# Shaping a minibinder against a helix of SKIP34

How does a small protein grip a helix whose surface mixes oily side chains with charged ones? This site on Protein SKIP34, from Pentapetalae, sets methionines, phenylalanines and isoleucines among arginines and glutamates, and a binder has to accommodate both kinds of chemistry.

Target sequence: MCYGHNQSLSSRSSLRRRSHDGEDDSVVDDLRDRLAETEARLRRARAREAELSRRLEHMKRFVSVMEIIETFLERRFQEQKDRIARLFSPVSTK

The starting minibinder has 94 residues and faces the site with its third and fourth helices: MSWKERAIELLRRLRRLMEESAEEAAEYAREVAREFRRFAEENPELAELILRFVGALEQYILYYELGDDPEDFEEPGRLLIMAIDAGIEIIKSL

Structure prediction before any mutation:
Amino acid sequence: MCYGHNQSLSSRSSLRRRSHDGEDDSVVDDLRDRLAETEARLRRARAREAELSRRLEHMKRFVSVMEIIETFLERRFQEQKDRIARLFSPVSTK
Amino acid sequence: MSWKERAIELLRRLRRLMEESAEEAAEYAREVAREFRRFAEENPELAELILRFVGALEQYILYYELGDDPEDFEEPGRLLIMAIDAGIEIIKSL
């Protein structure tokens, strides 16, 4: 006969320890608690992943824009250097 | 004030100045470049992104000083504002 509650039901020597039909309820409660903890960890992991994804998108945009800026400025600077070099060149080729 | 809050403050002021006066923006960009070099030293994991931005700022300053026509300055200024906006979002996400 089973085990259980108020404690409880009369059991073996070392026995104050148990609970009820309640032991099955206690196991179910433990599983429910562990599920809730797992679901909470999953929610936090998803929130973190979303945060990291947004950061990655901003970093990608930043790098893309930086590459365009760097190419544009380097080209314009080189064009100015070439213009200055032509002004001080006595050769009639240009 | 944390380095992140200081960095955002510097970027927001630079952004404002770029909309108001390219001359004042170029002058202030020197201060931003100095501060961001310090941030790169203090934050090695971000140093590559930070120093890339600093390099573009220094080219922007040089290009402004050598530029012939204010309209030539508009496109790199616009692109730099986009990079600033992305940079602020990255820092806020750290």

Every structure and change in binding here comes from computation, and none is measured. Each step applies one or more swaps to the binder and is compared with the running best.

Step 1. Problem: Does I90Y hurt binding to the target? Solution: No, it is predicted to help. In helix 4, the binder's I90 rests against target H58, M59 and F62, and tyrosine keeps the first two contacts. Nearby, binder S93 gains target H58 and binder L94 adds a backbone hydrogen bond to target R55, although binder L49 loses target F62. The larger ring may seat the end of the helix more favorably. I90Y is carried forward.

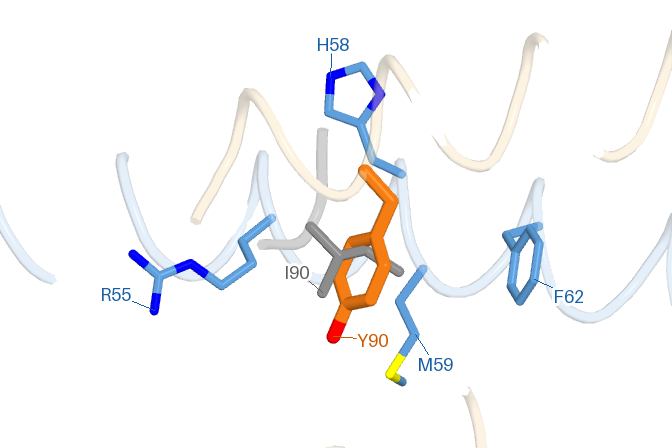
I90Y, with the old side chain in gray, the new one in orange, and target R55, H58, M59 and F62 in blue. Dashes in these pictures mark polar contacts in a single prediction; some don't hold up in repeat predictions, and the text doesn't count them.

Step 2. Problem: Could L79R+L94Y boost affinity? Solution: No, predicted binding falls sharply. Binder L79, in helix 4, lies against target I68, I69 and F72, while the terminal L94 contacts and hydrogen-bonds to target R55. The variant cannot be placed reliably on the target. Pushing arginine's charge into an oily patch is a plausible cause, but the two swaps are not tested separately.

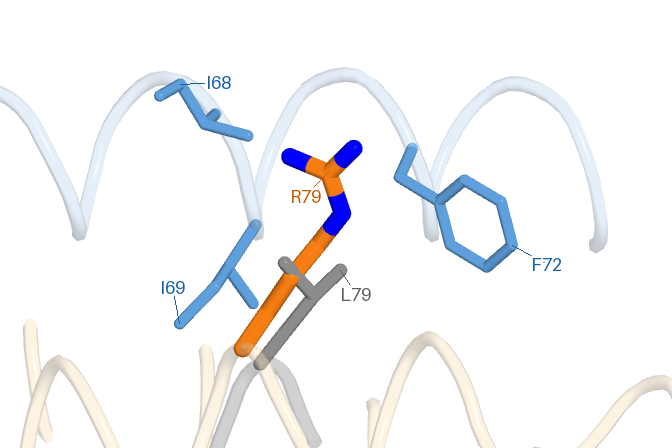
L79R beside target I68, I69 and F72.

Step 3. Problem: Does Y90E make the binder hold the target better? Solution: No, it is expected to bind far worse. The binder's Y90 covers target H58 and M59, and with glutamate there, no dependable bound arrangement emerges. A short, charged side chain probably pays heavily to shed water while replacing little of the ring's surface.

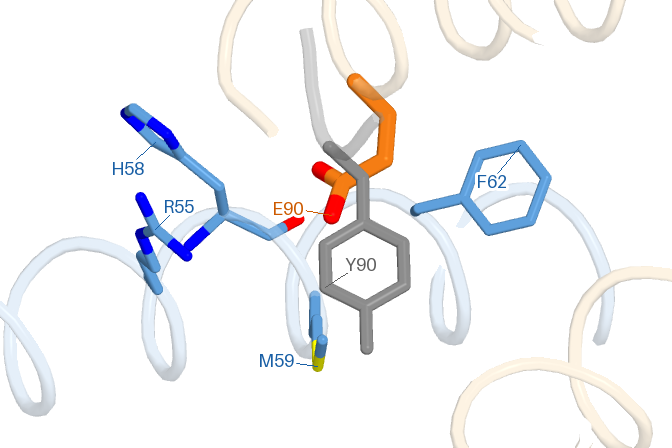
Y90E with target R55, H58, M59 and F62.

Step 4. Problem: How does L49A fare against the running best? Solution: It fares worse in the prediction. Binder L49 reaches from helix 3 to target M59, whereas alanine only grazes target F62. Binder Y90 picks up contact with target F62, but this apparently does not repay the nonpolar packing lost with the leucine.

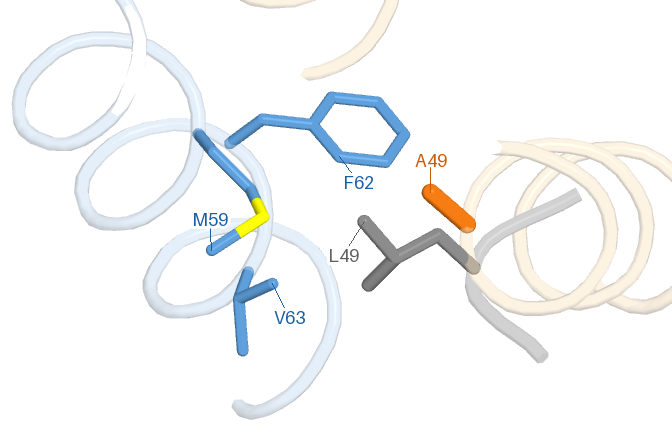
L49A near target M59, F62 and V63.

Step 5. Problem: Is G87V a good or a bad idea for binding? Solution: A bad idea here, as computed binding drops steeply. Binder G87, in helix 4, hardly reaches target F62. Valine makes firm contact with that ring, and binder L49 regains it too. These added contacts do not explain the loss.

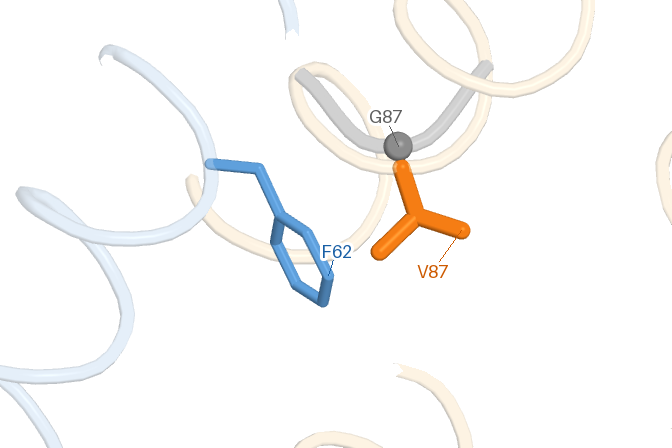
G87V next to target F62.

Step 6. Problem: Would Y90L+S93Y weaken binding? Solution: No, the pair is predicted to be essentially neutral. Leucine at binder position 90 keeps target H58 and M59 and adds F62, which binder L49 also regains. Tyrosine at binder position 93 retains serine's contacts with target R55 and H58 and adds R54. The hydrogen bond to target R55 survives, as a backbone bond can when a side chain changes. The extra contacts bring no clear gain, so the running best still carries only I90Y.

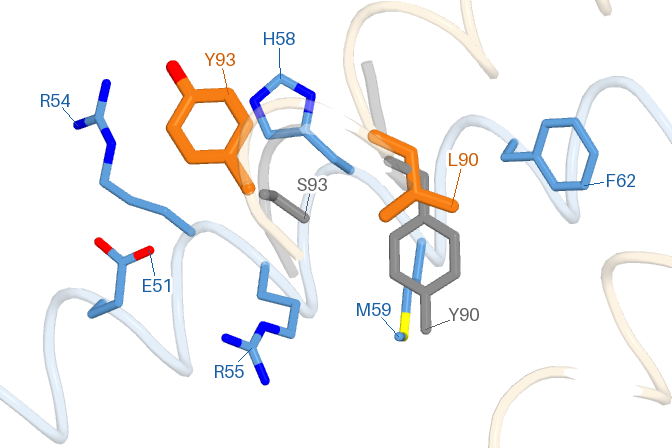
Y90L+S93Y among target R54, R55, H58, M59 and F62.

Step 7. Problem: Could Y90K strengthen the interaction? Solution: No, it greatly reduces modelled binding. The contacts of binder Y90 with target H58 and M59 give way to a complex too uncertain to interpret. Since glutamate and lysine both do badly, the likely trouble is replacing a largely nonpolar side chain with a charge of either sign.

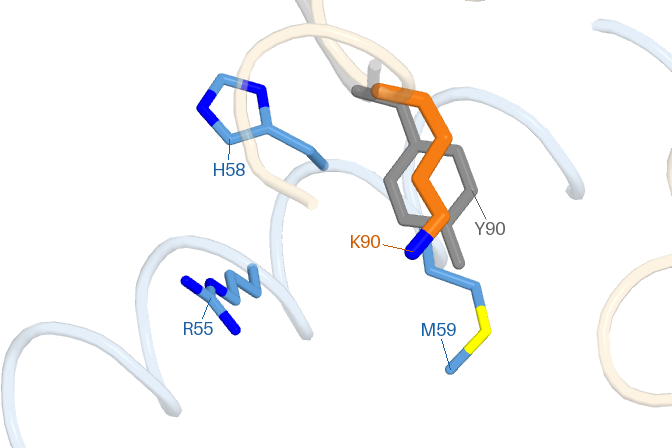
Y90K alongside target R55, H58 and M59.

Step 8. Problem: Does M82A+A86D improve binding? Solution: No, predicted binding is much weaker. In helix 4, binder M82 meets target V65 and binder A86 sits against target F62. After the swaps, the binder finds no convincing position. One swap trims nonpolar surface and the other puts a carboxylate by an aromatic ring, so either or both could be responsible.

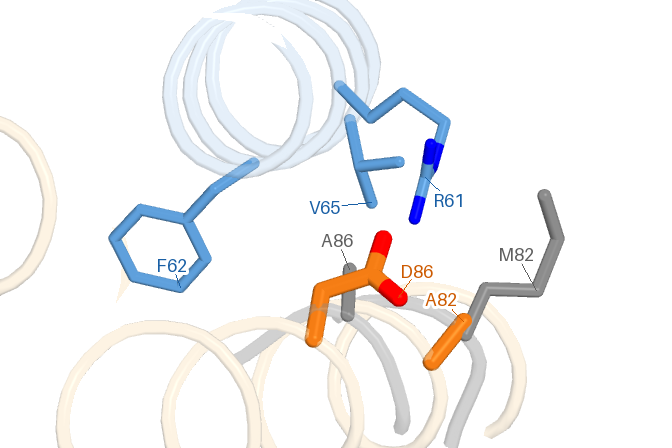
M82A+A86D with target R61, F62 and V65.

Step 9. Problem: How does R52M compare with the running best? Solution: It is predicted to fare far worse. Binder R52, in helix 3, forms a salt bridge with target E70. Methionine gives this up and leans on target M66 instead. The charge pairing seems to be worth much more here than the nonpolar contact that replaces it.

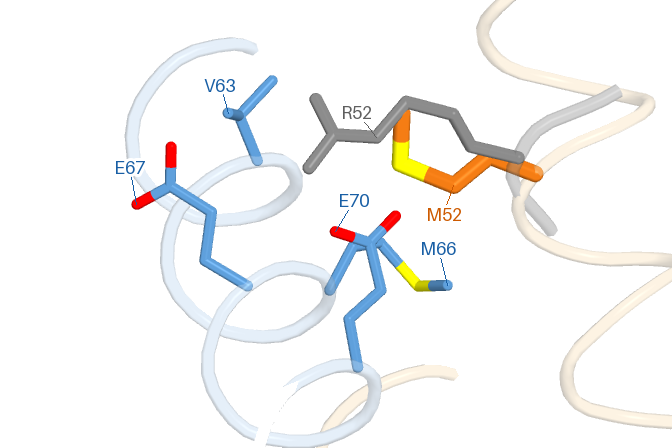
R52M facing target V63, M66, E67 and E70.

Step 10. Problem: Is A56L+Y63M a good or a bad move? Solution: A good one, as predicted affinity rises. Both positions lie in helix 3. Binder A56 only brushes target M66, I69 and L73, whereas leucine settles against M66 and I69. Binder Y63 rests on target R76, while methionine only skims L73 and R76. Binder L49 also gains target F62 and M66, and binder R52 gains M66. Leucine may be filling spare room over the oily surface, but neither swap can be credited alone. Both join I90Y in the running best.

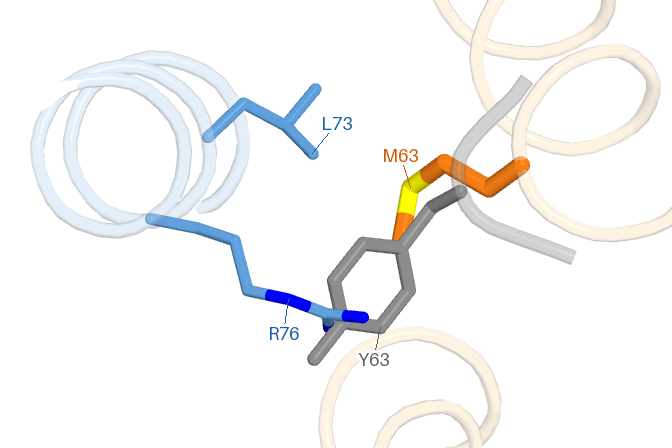
Y63M beside target L73 and R76.

Step 11. Problem: Does P76W+Y90F harm binding? Solution: No, the computed effect is about neutral. Binder P76, in helix 4, touches target F72, and tryptophan spreads across I69, F72 and L73. Phenylalanine at binder position 90 keeps tyrosine's current partners, target H58, M59 and F62. Binder D72 loses a backbone hydrogen bond to target R76. The broader coverage yields no net benefit, and neither swap is kept.

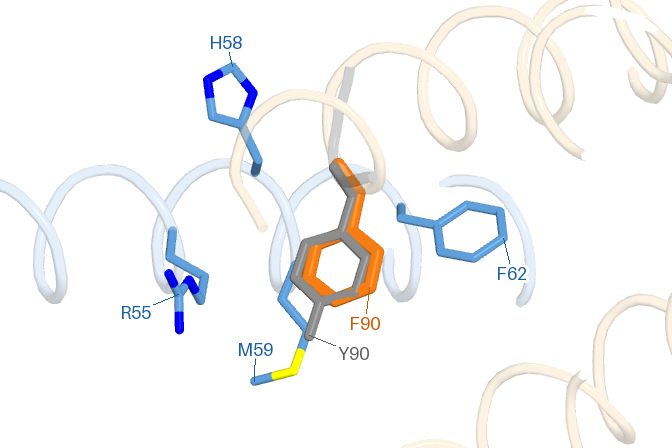
Y90F with target R55, H58, M59 and F62.

Step 12. Problem: Could P76L raise affinity? Solution: Yes, it is expected to boost binding. Where the binder's proline rests on target F72, leucine makes only glancing contact with I69, F72 and L73. The gains appear elsewhere: binder D72, L80 and A83 now meet target F72, I69 and V65, respectively, although D72 loses its backbone hydrogen bond to target R76. Leucine may let helix 4 settle along the target in a way that rigid proline and bulky tryptophan do not. P76L is carried forward.

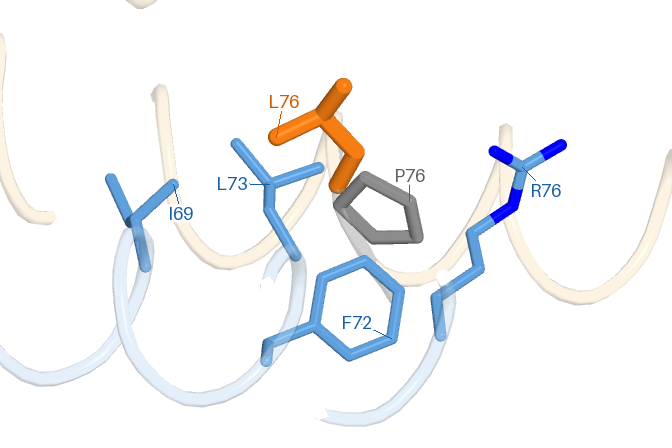
P76L near target I69, F72, L73 and R76.

Step 13. Problem: Does E89N make binding tighter? Solution: No, predicted binding stays about the same. Binder E89, in helix 4, scarcely reaches target H58. Asparagine lies against it, while binder Y90 loses target F62. The two changes may offset each other, and E89 stays.

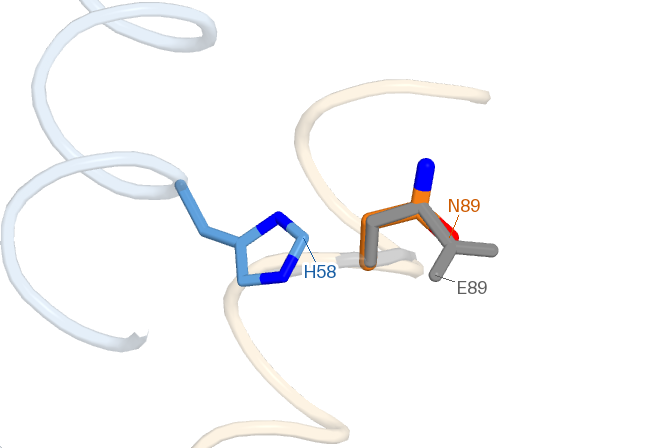
E89N next to target H58.

Step 14. Problem: How does D68Y+G87I fare beside the running best? Solution: About equally, by prediction. Binder D68, in a loop, has a salt bridge with target R76, whereas tyrosine finds no lasting partner. Isoleucine at binder position 87 presses on target F62, which glycine hardly reaches. Binder R52 loses its salt bridge to target E67, and binder A83 and Y90 lose target V65 and F62, respectively. The contacts do not explain why this pair is tolerated when G87V is so costly, and both the background and the accompanying swap differ. Neither swap is kept.

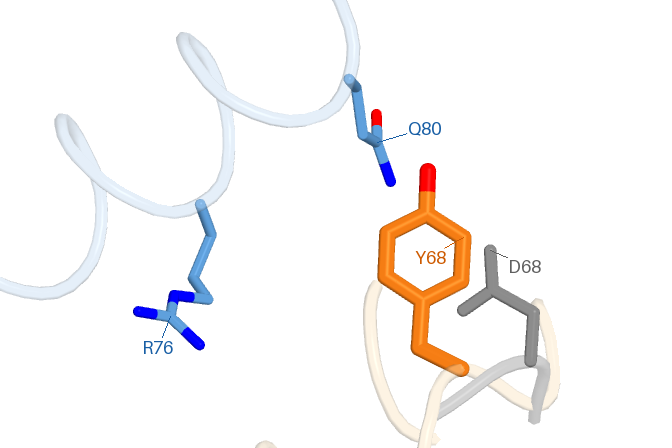
D68Y with target R76 and Q80.

Step 15. Problem: Is Y90F on its own a good or a bad idea? Solution: Neither, as modelled binding holds steady. Both rings contact target H58, M59 and F62, though binder L80 loses target I69. Phenylalanine is tyrosine without its hydroxyl, which suggests that this group adds little here. The running best keeps Y90.

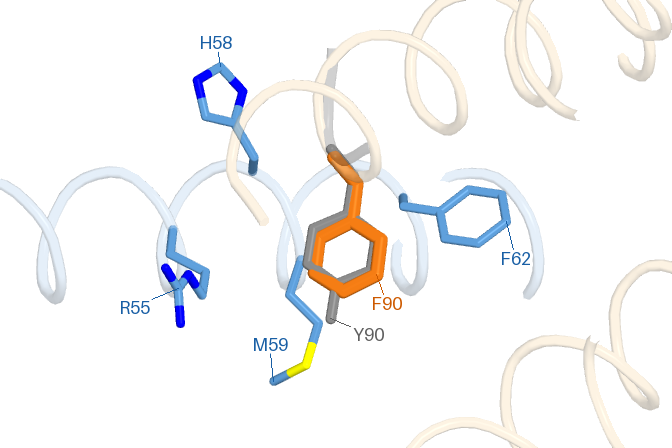
Y90F among target R55, H58, M59 and F62.

Step 16. Problem: Does E89K hurt binding? Solution: No, it is essentially neutral in the prediction. Lysine rests on target H58, which glutamate only brushes, and binder Y90 trades target F62 for R55. Negative, neutral and positive side chains all perform similarly at binder position 89, so its charge appears to matter little. The swap is not kept.

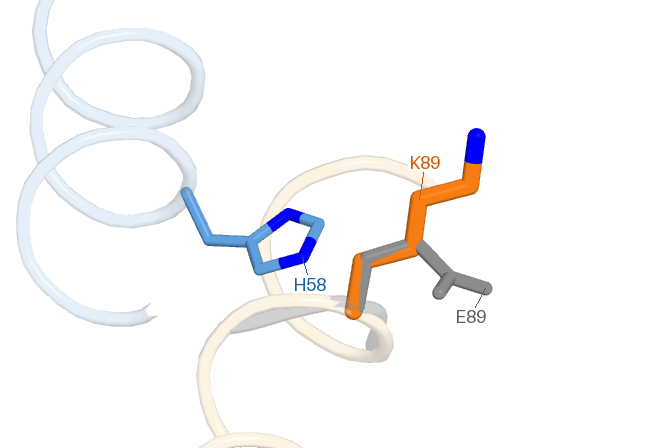
E89K beside target H58.

The best design overall carries A56L+Y63M+P76L+I90Y. It is predicted to bind far better than the start, and its interface is modelled with confidence.

Final sequence: MSWKERAIELLRRLRRLMEESAEEAAEYAREVAREFRRFAEENPELAELILRFVGLLEQYILMYELGDDPEDFEELGRLLIMAIDAGIEYIKSL

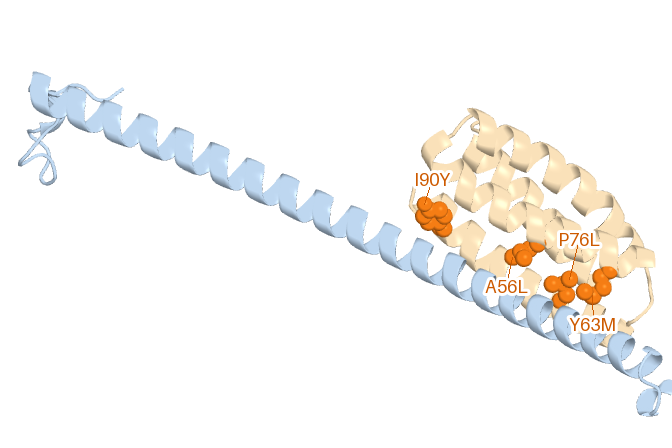
The whole final complex, with the target in pale blue, the binder in pale orange and the side chains that differ from the start as orange spheres.

The predictions favor a binder that lays nonpolar side chains along the target's oily stripe, from M59 to L73, and pairs charges at its edges. In binder helix 3, they favor leucine over alanine at 49, against target M59, and arginine at 52, bridging to target E67 and E70. Binder L56 and M63 are favored as a pair, with the leucine covering target M66 and I69.

In binder helix 4, they favor leucine over proline at 76 and a large, uncharged side chain at 90, where tyrosine and phenylalanine serve alike and leucine is tolerated alongside S93Y. The best design also keeps binder L79 on target I68, I69 and F72, binder A86 on target F62, and backbone hydrogen bonds from binder S93 and L94 to target R55. Binder position 89 accepts varied polar residues.

The predictions argue against a charge at binder position 90 and against trading the salt bridge at 52 for nonpolar contact. Charges at 79 and 86 are also suspect, though that evidence comes from paired swaps. Glycine is the safest choice at 87, where added bulk brings more contact but no predicted gain in either variant.